# A minibinder against the fluoride channel FluC

The target is the fluoride-specific ion channel FluC from Planctomycetota.

Target sequence: MNSMNVMNSGLHWLLLACAGAVGTLLRAGCNHLSVRYLGSGFPWATLGVNVLGSFAFGAIIGLSRSRDAMPIAVEKILLVGLLGGFTTFSSFAFQSFEMLENGRPLTGIAYILGTNIATLLAIWGGLRLFGG

Starting binder sequence: DRERIRRIIELLDEFTGPHSAYLSGLAIRAAAGEVSFDEVEDAFDAVAEGRPPDPEDLEDFYDWHGARHPDMDAFELEALARTRLRRLLQ

Modelled complex:
């Protein structure tokens, strides 16, 4: 096995990990904004990162697979790494459960349905705008 | 005091307006013994009367949030406060 093949494999894993860290830090920044400006009444930061992440996911797939605009390795670093760290299903699930268990069942149902509808429309919109 | 803790949980459930994240953070600190429950109740009363927290207290809270709970948005901080206070009642 030559050193170039080992270094390229290691570089791919390193870039994937770094992209995940960046995505996570961007999500933490959105949490910080919610603490400063948005209040505790509704999980706006999580809704925002999941909707924006879904749109970006659709856009990247549209550019990558419909327009052949980037190598598949770059696509996976962005989709799995960056957007995987930026979006969060575990926070969404916890917040939904919290609303249902703590006297806000209508808000919880609206959040569950709203998030699923908004993220599906967002990914579709990204695909349509960027998939040509 | 159990009555005071129950009152603070009720205030958390009712109040989601301006500075609710700050009040949640103060409740978390009180559950950890870092702040008195009297200070939490006074802060709730002040914010409810329209008196914002001192800018120094807000910046201390933002630093605390970034250092201790950067993974949590404002909604999750309130949920944590509620959980920590309920644990003290058990």
């Amino acid at each position: 096995m030559n050193s170039m093949n080992v270094m390229n494999s290691g570089l791919h894993w390193l870039l994937l990990a770094c992209a995940g860290a960046v995505g996570t830090l961007l999500r933490a920044g959105c949490n910080h904004l919610s603490v400063r400006y948005l209040g505790s009444g509704f999980p706006w930061a999580t809704l925002g990162v999941n909707v924006l992440g879904s749109f970006a996911f659709g856009a990247i797939i549209g550019l990558s697979r419909s327009r052949d605009a980037m190598p598949i390795a770059v696509e996976k670093i962005l989709l799995v790494g960056l957007l995987g760290g930026f979006t969060t299903f575990s926070s969404f699930a916890f917040q939904s459960f919290e609303m249902l268990e703590n006297g806000r069942p209508l808000t919880g149902i609206a959040y569950i349905l709203g998030t699923n509808i908004a993220t599906l429309l967002a990914i579709w919109g990204g695909l349509r705008l960027f998939g040509g | 005091d159990r009555e005071r803790i129950r009152r603070i949980i009720e205030l958390l459930d009712e109040f989601t307006g301006p500075h609710s994240a700050y009040l949640s953070g103060l409740a978390i600190r009180a559950a950890a013994g870092e702040v008195s429950f009297d200070e939490v109740e006074d802060a709730f009363d002040a914010v409810a009367e329209g008196r914002p927290p001192d800018p120094e207290d807000l910046e201390d809270f933002y630093d605390w949030h970034g250092a201790r709970h950067p993974d949590m948005d404002a909604f999750e901080l309130e949920a944590l406060a509620r959980t920590r206070l309920r644990r003290l009642l058990q």

Every structure here, and every gain, loss or lack of change in binding, is a computational estimate rather than a measurement.

## Helix 4 and the approach to helix 5

The first mutant changes the binder's Tyr62 to Leu and Met72 to Lys. Tyr62, in helix 4, rests against the target's Val35 and Arg36, while Met72, in the next loop, only grazes Asn31 and Val35. How does it stack up against the starting design?

It comes out ahead in predicted binding, and both mutations are kept. Leu62 lies against the target's His32 and Arg36, and Lys72 stays peripheral. Elsewhere, the binder's Thr16 gains a backbone hydrogen bond to target Ser40, and its Asp73 and Ala74 pack more extensively. The binder may sit more snugly, though neither mutation can be credited alone.

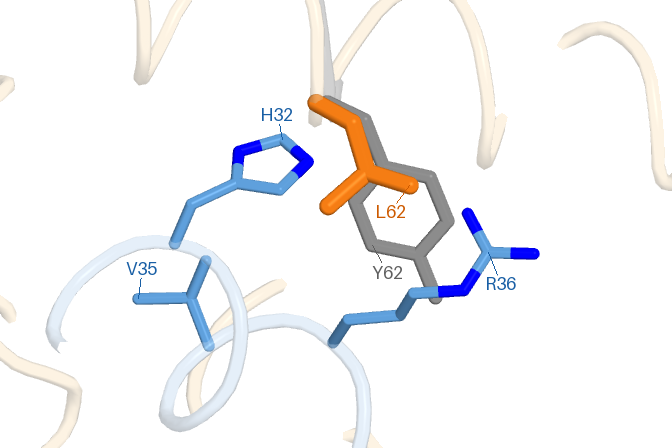
Tyr62 to Leu, with the old side chain gray, the new one orange, and the target's His32, Val35 and Arg36 blue. These views use one predicted model apiece and draw its polar contacts as dashes; the text counts only contacts that most of the models share.

Now take Phe15 to His with Ala74 to Ile. Loop residue Phe15 just brushes the target's Ser40. Ala74, in helix 5, nestles against Ser34, Val35 and Ser40, and its backbone hydrogen-bonds to Ser34. Would you expect this pair to help the binder engage?

No, it is predicted to hinder engagement severely, and no reliable pose emerges. A branched isoleucine may not fit where alanine's methyl group sits, although His15 could contribute too.

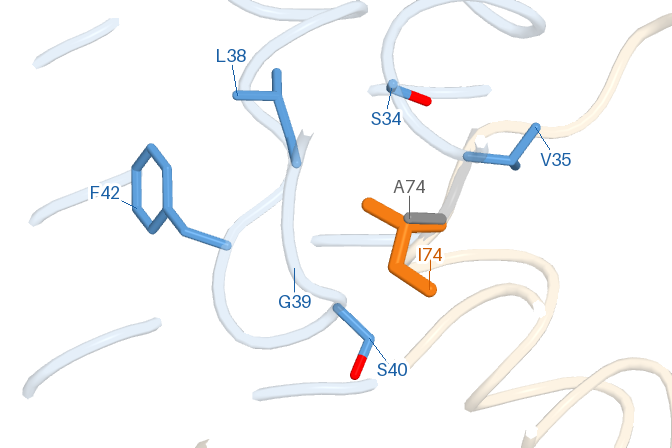
Ala74 to Ile, laid onto the earlier design's pose, with the target's Ser34, Val35, Gly39 and Ser40.

The binder's His65, in helix 4, touches the target's Asn31 and Val35. Does His65 to Tyr favour or disfavour binding?

It favours binding in the model, and Tyr65 is carried forward. The new ring packs against the target's His32 and Val35, and the binder's Ala74 picks up a contact with Gly39. The larger aromatic ring probably covers this partly hydrophobic stretch of target helix better.

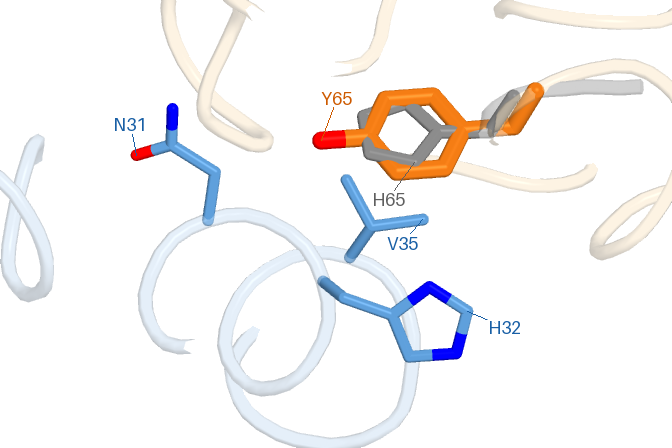
His65 to Tyr beside the target's Asn31, His32 and Val35.

Consider Phe61 to Asn with Asp73 to His. Phe61, in helix 4, leans on the target's Val35. Asp73, in the loop before helix 5, packs against Asn31 and Pro43 and hydrogen-bonds to Thr46 and Gln95. What does this do to binding?

Predicted binding weakens sharply, and the binder cannot be placed with confidence. Valine loses a hydrophobic partner, and a ring replaces a compact hydrogen-bond acceptor. Either could explain the loss.

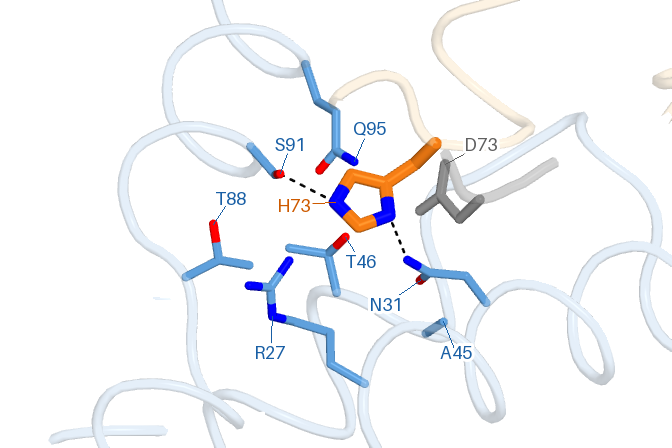
Asp73 to His among target residues including Asn31, Ala45, Thr46 and Gln95.

Gly66, also in the binder's helix 4, makes no lasting contact with the target. Does Gly66 to Leu hurt or help?

It hurts predicted binding. Leu66 reaches the target's His32, but the binder's Leu62 loses His32 and Arg36, and its Pro70 loses a backbone hydrogen bond to Asn31. The added bulk seems to displace more useful contacts than it supplies.

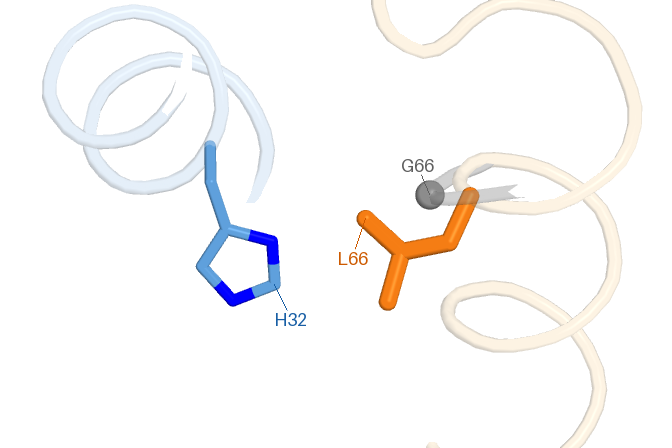
Gly66 to Leu next to the target's His32.

## The polar contacts and their neighbours

Next come Asp73 to Asn and Glu78 to Asp. Asp73 hydrogen-bonds to the target's Thr46 and Gln95, while Glu78, in helix 5, packs against Ser40 and hydrogen-bonds to it. How does this mutant compare with the best design so far?

It falls far behind in predicted binding. Asn73 keeps the bond to the target's Thr46 and touches Ala45, but loses Gln95 and Pro43. The shorter Asp78 touches Ser40 without bonding to it. The binder's Pro70 also loses its bond to Asn31, and its Arg82 a salt bridge to Glu98. Conservative mutations can apparently unsettle a polar network that depends on exact reach and charge.

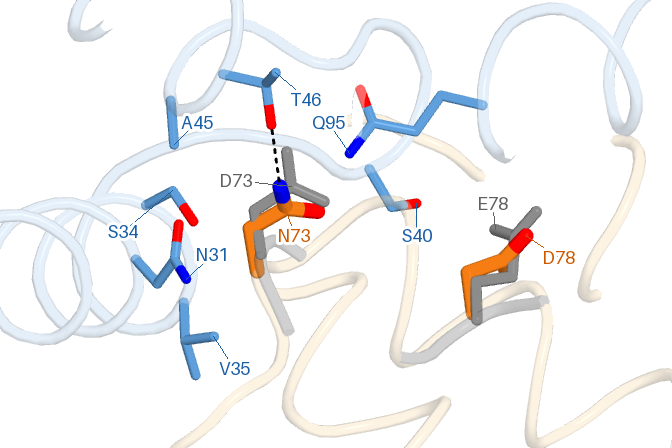
Asp73 to Asn and Glu78 to Asp, with target residues including Asn31, Ser40, Thr46 and Gln95.

The binder's Ser20, in helix 2, hydrogen-bonds to both the backbone and side chain of target Ser40, and Phe61 lies against Val35. Should Ser20 to Thr with Phe61 to His improve engagement?

No, the model expects much poorer engagement. Both new residues keep the old contacts, yet the binder's Thr16 loses its hold on the target's Ser40 and Gly41, and Pro70 its bond to Asn31. Threonine's extra methyl may nudge the neighbouring loop, or histidine may be too polar a partner for valine.

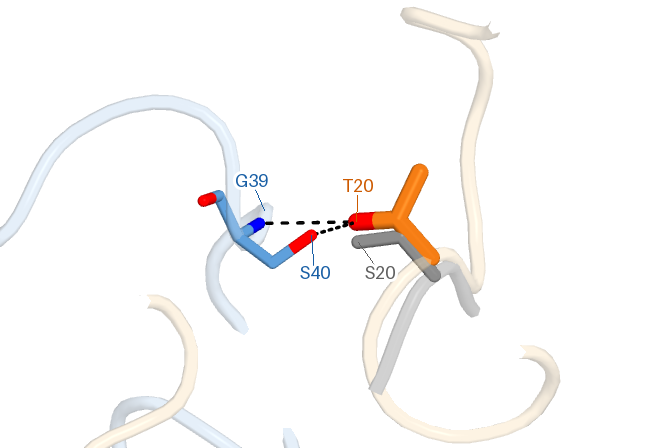
Ser20 to Thr beside the target's Gly39 and Ser40.

On helix 4, Leu62 covers the target's His32 and Arg36, and Tyr65 covers His32 and Val35. Do Leu62 to Asn and Tyr65 to Leu together favour or disfavour binding?

They strongly disfavour it in the prediction, which settles on no dependable pose. Making one side chain polar and taking the ring from the other probably removes too much of the surface that packs on the target helix.

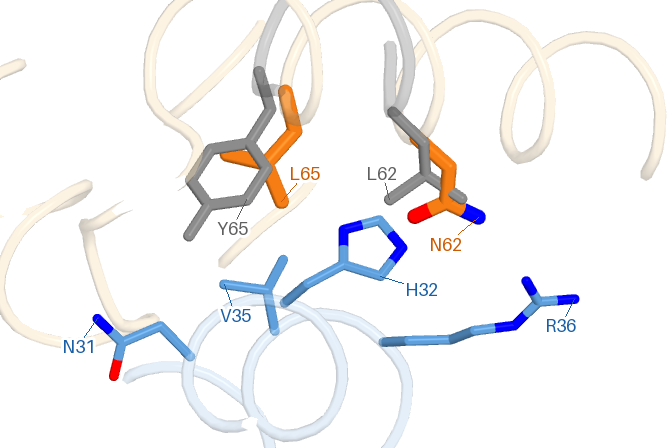
Leu62 to Asn and Tyr65 to Leu, with the target's Asn31, His32, Val35 and Arg36.

## The binder's loops and adjoining helices

Phe15 hardly touches the target's Ser40, and Lys72 only skims Asn31 and Val35. What do Phe15 to His and Lys72 to Met do to binding?

They weaken it, by the model's estimate. The new residues are just as marginal, so the contacts do not explain the drop. His15 does allow a pose here, which casts suspicion on Ile74 in the earlier pairing.

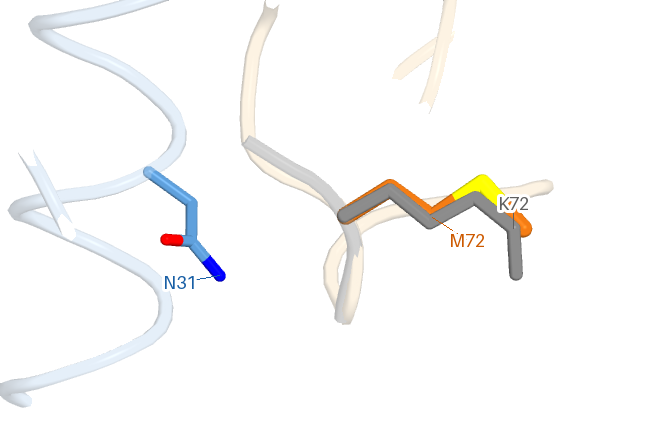
Lys72 to Met near the target's Asn31.

Two more loop residues change in Gly17 to Ala and Pro70 to Phe. Gly17 sits at the edge of the target's Gly39, and Pro70 hydrogen-bonds through its backbone to Asn31. Does this mutant hurt or help?

It hurts predicted binding a great deal. Phe70 keeps the backbone bond, and Ala17 grazes the target's Gly39 and Ser40. However, the binder's Thr16 loses its backbone bond to Ser40, and Ala74 its contact with Gly39. The loop may need glycine's flexibility at 17, or phenylalanine may be too bulky at 70.

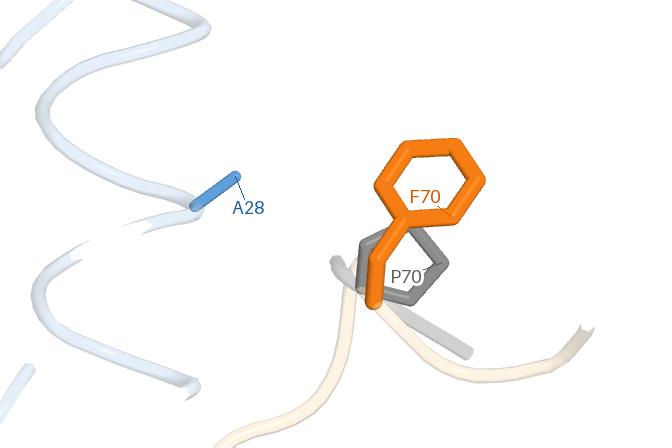
Pro70 to Phe near the target's Ala28.

Now try Lys72 to Tyr with Asp73 to Leu, altering the light touch on the target's Asn31 and Val35 and the residue bonded to Thr46 and Gln95. Where does this stand against the best design so far?

It ranks far behind, with no trustworthy predicted pose. Leucine's side chain cannot hydrogen-bond, so it would leave those polar groups without their partner. That is a likely cause, though Tyr72 may share the blame.

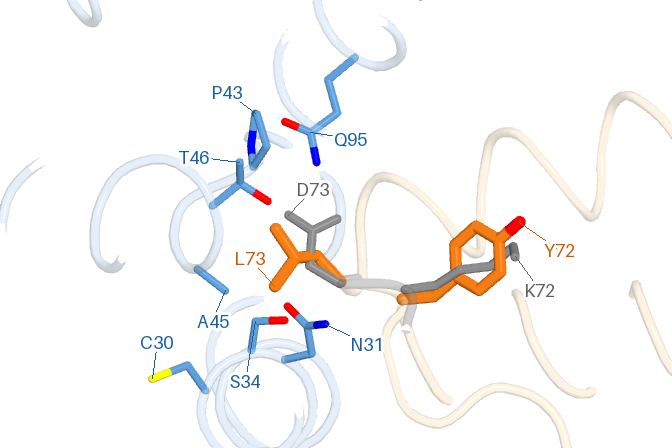
Asp73 to Leu and Lys72 to Tyr, laid onto the earlier design's pose, with the target's Asn31, Pro43, Thr46 and Gln95.

Suppose Asp73 to Asn is paired with Glu78 to Lys, replacing the acids that bond to the target's Thr46 and Gln95, and to Ser40, respectively. Would you expect better engagement?

No, predicted engagement declines, though less than with Asp78. Asn73 again holds the target's Thr46 but misses Gln95. Lys78 bonds to the Ser40 backbone while bringing positive charge near Arg104. The binder's Arg82 gains a contact with Asn102, but Leu62 and Pro70 lose theirs. The recurring loss of the Gln95 bond suggests that asparagine is an incomplete substitute at 73.

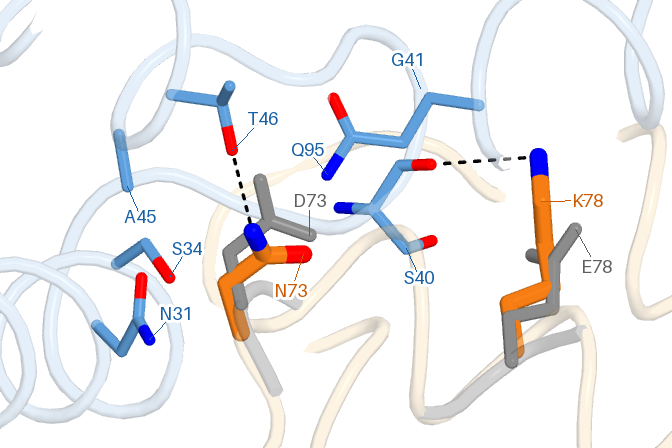
Asp73 to Asn and Glu78 to Lys, with target residues including Asn31, Ser40, Thr46 and Gln95.

## Helix 5 and the stretch before it

Pro70's backbone bonds to the target's Asn31, and Arg86, far along helix 5, hydrogen-bonds to Asn102. Is binding favoured or disfavoured by Pro70 to Asn with Arg86 to Asn?

Neither: predicted binding is about the same, and the mutations are not kept. Asn70 preserves the backbone bond and touches the target's Ala28, while Asn86 makes no persistent contact. The bond to Asn102 looks dispensable, unless the new contact offsets its loss.

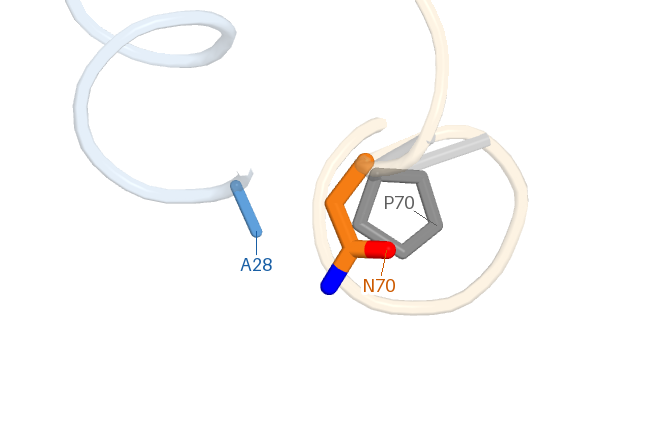
Pro70 to Asn beside the target's Ala28.

Phe61 packs against the target's Val35, and Ala79, in helix 5, against Phe94 and Glu98. What happens with Phe61 to Met and Ala79 to Arg?

Nothing notable; computed binding holds steady, and the best design so far stands. Met61 scarcely reaches the target's Val35, but the binder's Leu62 and Leu77 now pack there. Arg79, close to the like-charged Arg104, forms a salt bridge with Glu98, while the binder's Arg82 loses its own and Glu78 its bond to Ser40. Gains and losses appear to cancel.

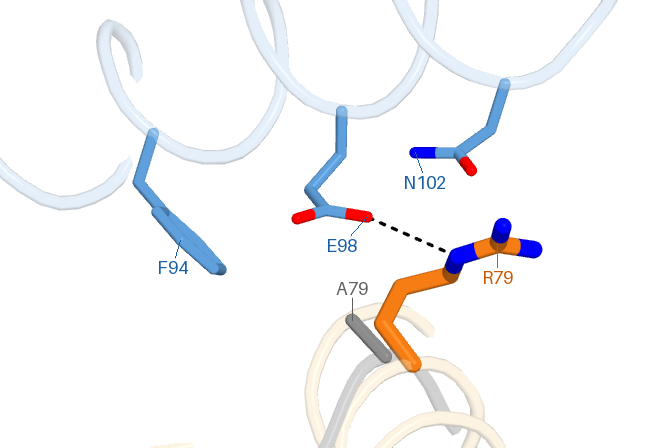
Ala79 to Arg with the target's Phe94, Glu98 and Asn102.

Leu62 lies on the target's His32 and Arg36, and Glu78 hydrogen-bonds to Ser40. Do Leu62 to Tyr and Glu78 to Asn help or hurt?

They help predicted binding, and both are kept. The restored Tyr62 spans the target's His32, Val35 and Arg36, while Asn78 touches Ser40 without a hydrogen bond. The binder's Asp13 gains a salt bridge and a backbone hydrogen bond with Arg104, and Thr16 trades its bond to Ser40 for packing. Broader aromatic coverage and the new charge pair plausibly outweigh the lost bonds, but the two mutations' shares are unknown.

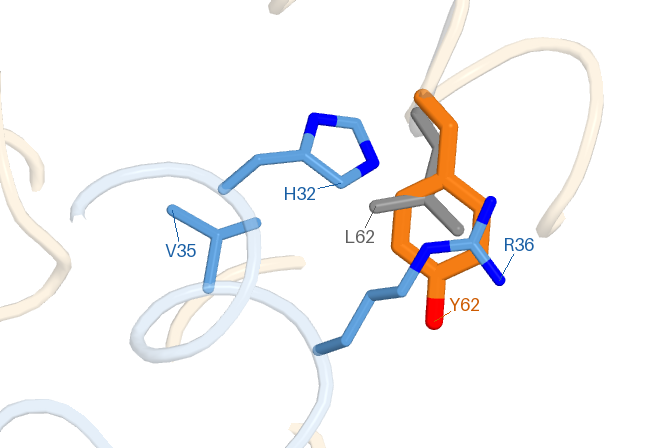
Leu62 to Tyr against the target's His32, Val35 and Arg36.

Pro70 still offers its backbone to the target's Asn31. How does Pro70 to Ala stack up against the best design so far?

It is roughly level in predicted binding, so proline stays. Ala70 makes the same bond, although the binder's Tyr62 slips off target His32. As with asparagine and phenylalanine, the bond survives, presumably because it needs no particular side chain.

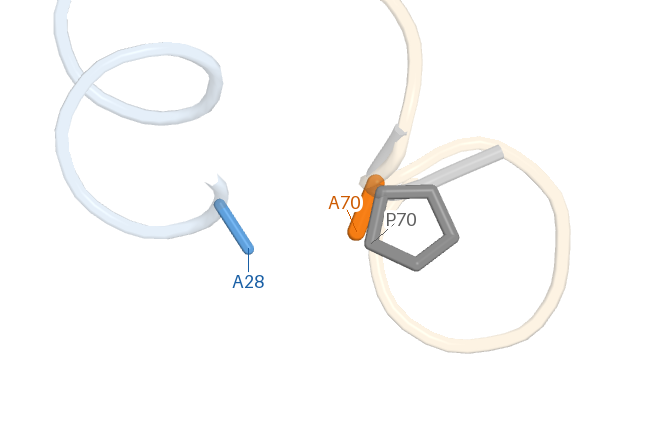
Pro70 to Ala near the target's Ala28.

## The whole interface

The best design overall is the mutant that restored Tyr62 and introduced Asn78. It differs from the start by His65 to Tyr, Met72 to Lys and Glu78 to Asn, and is predicted to bind far better, with a confidently modelled interface.

Final binder sequence: DRERIRRIIELLDEFTGPHSAYLSGLAIRAAAGEVSFDEVEDAFDAVAEGRPPDPEDLEDFYDWYGARHPDKDAFELNALARTRLRRLLQ

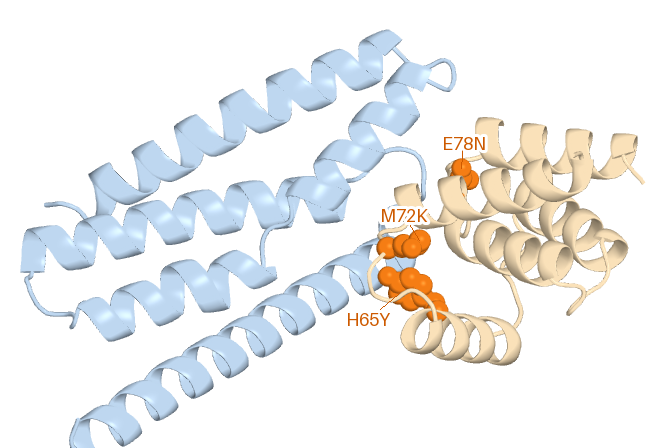
The final complex, with the target pale blue, the binder pale orange and the side chains that differ from the start as orange spheres.

So what does this target want? Over its His32, Val35 and Arg36, the predictions favour large, mostly aromatic side chains at binder positions 61, 62 and 65. Leucine can serve at 62, but mutants with small polar residues at 61 or 62 fare badly, as does added bulk at 66.

In the middle of the site, they favour Asp73 bonding to the target's Thr46 and Gln95, and a small Ala74 against Ser34, Val35 and Ser40. Every mutant altering either scores lower, though each carries a second mutation. The binder's Phe75, never varied, packs broadly around the target's Phe42, Pro43 and Met99, and Glu76 meets Phe94 and Gln95.

Around the target's Ser40 and Gly41, the predictions favour keeping the binder's Thr16, Gly17 and Ser20, with a neutral Asn78 alongside. At the rim, binder Asp13 pairs with target Arg104, and binder Arg82 with target Glu98. Position 70 contributes mainly backbone and tolerates alanine or asparagine. Above all, the predictions argue against crowding the close-fitting positions or giving up the carboxylate at 73.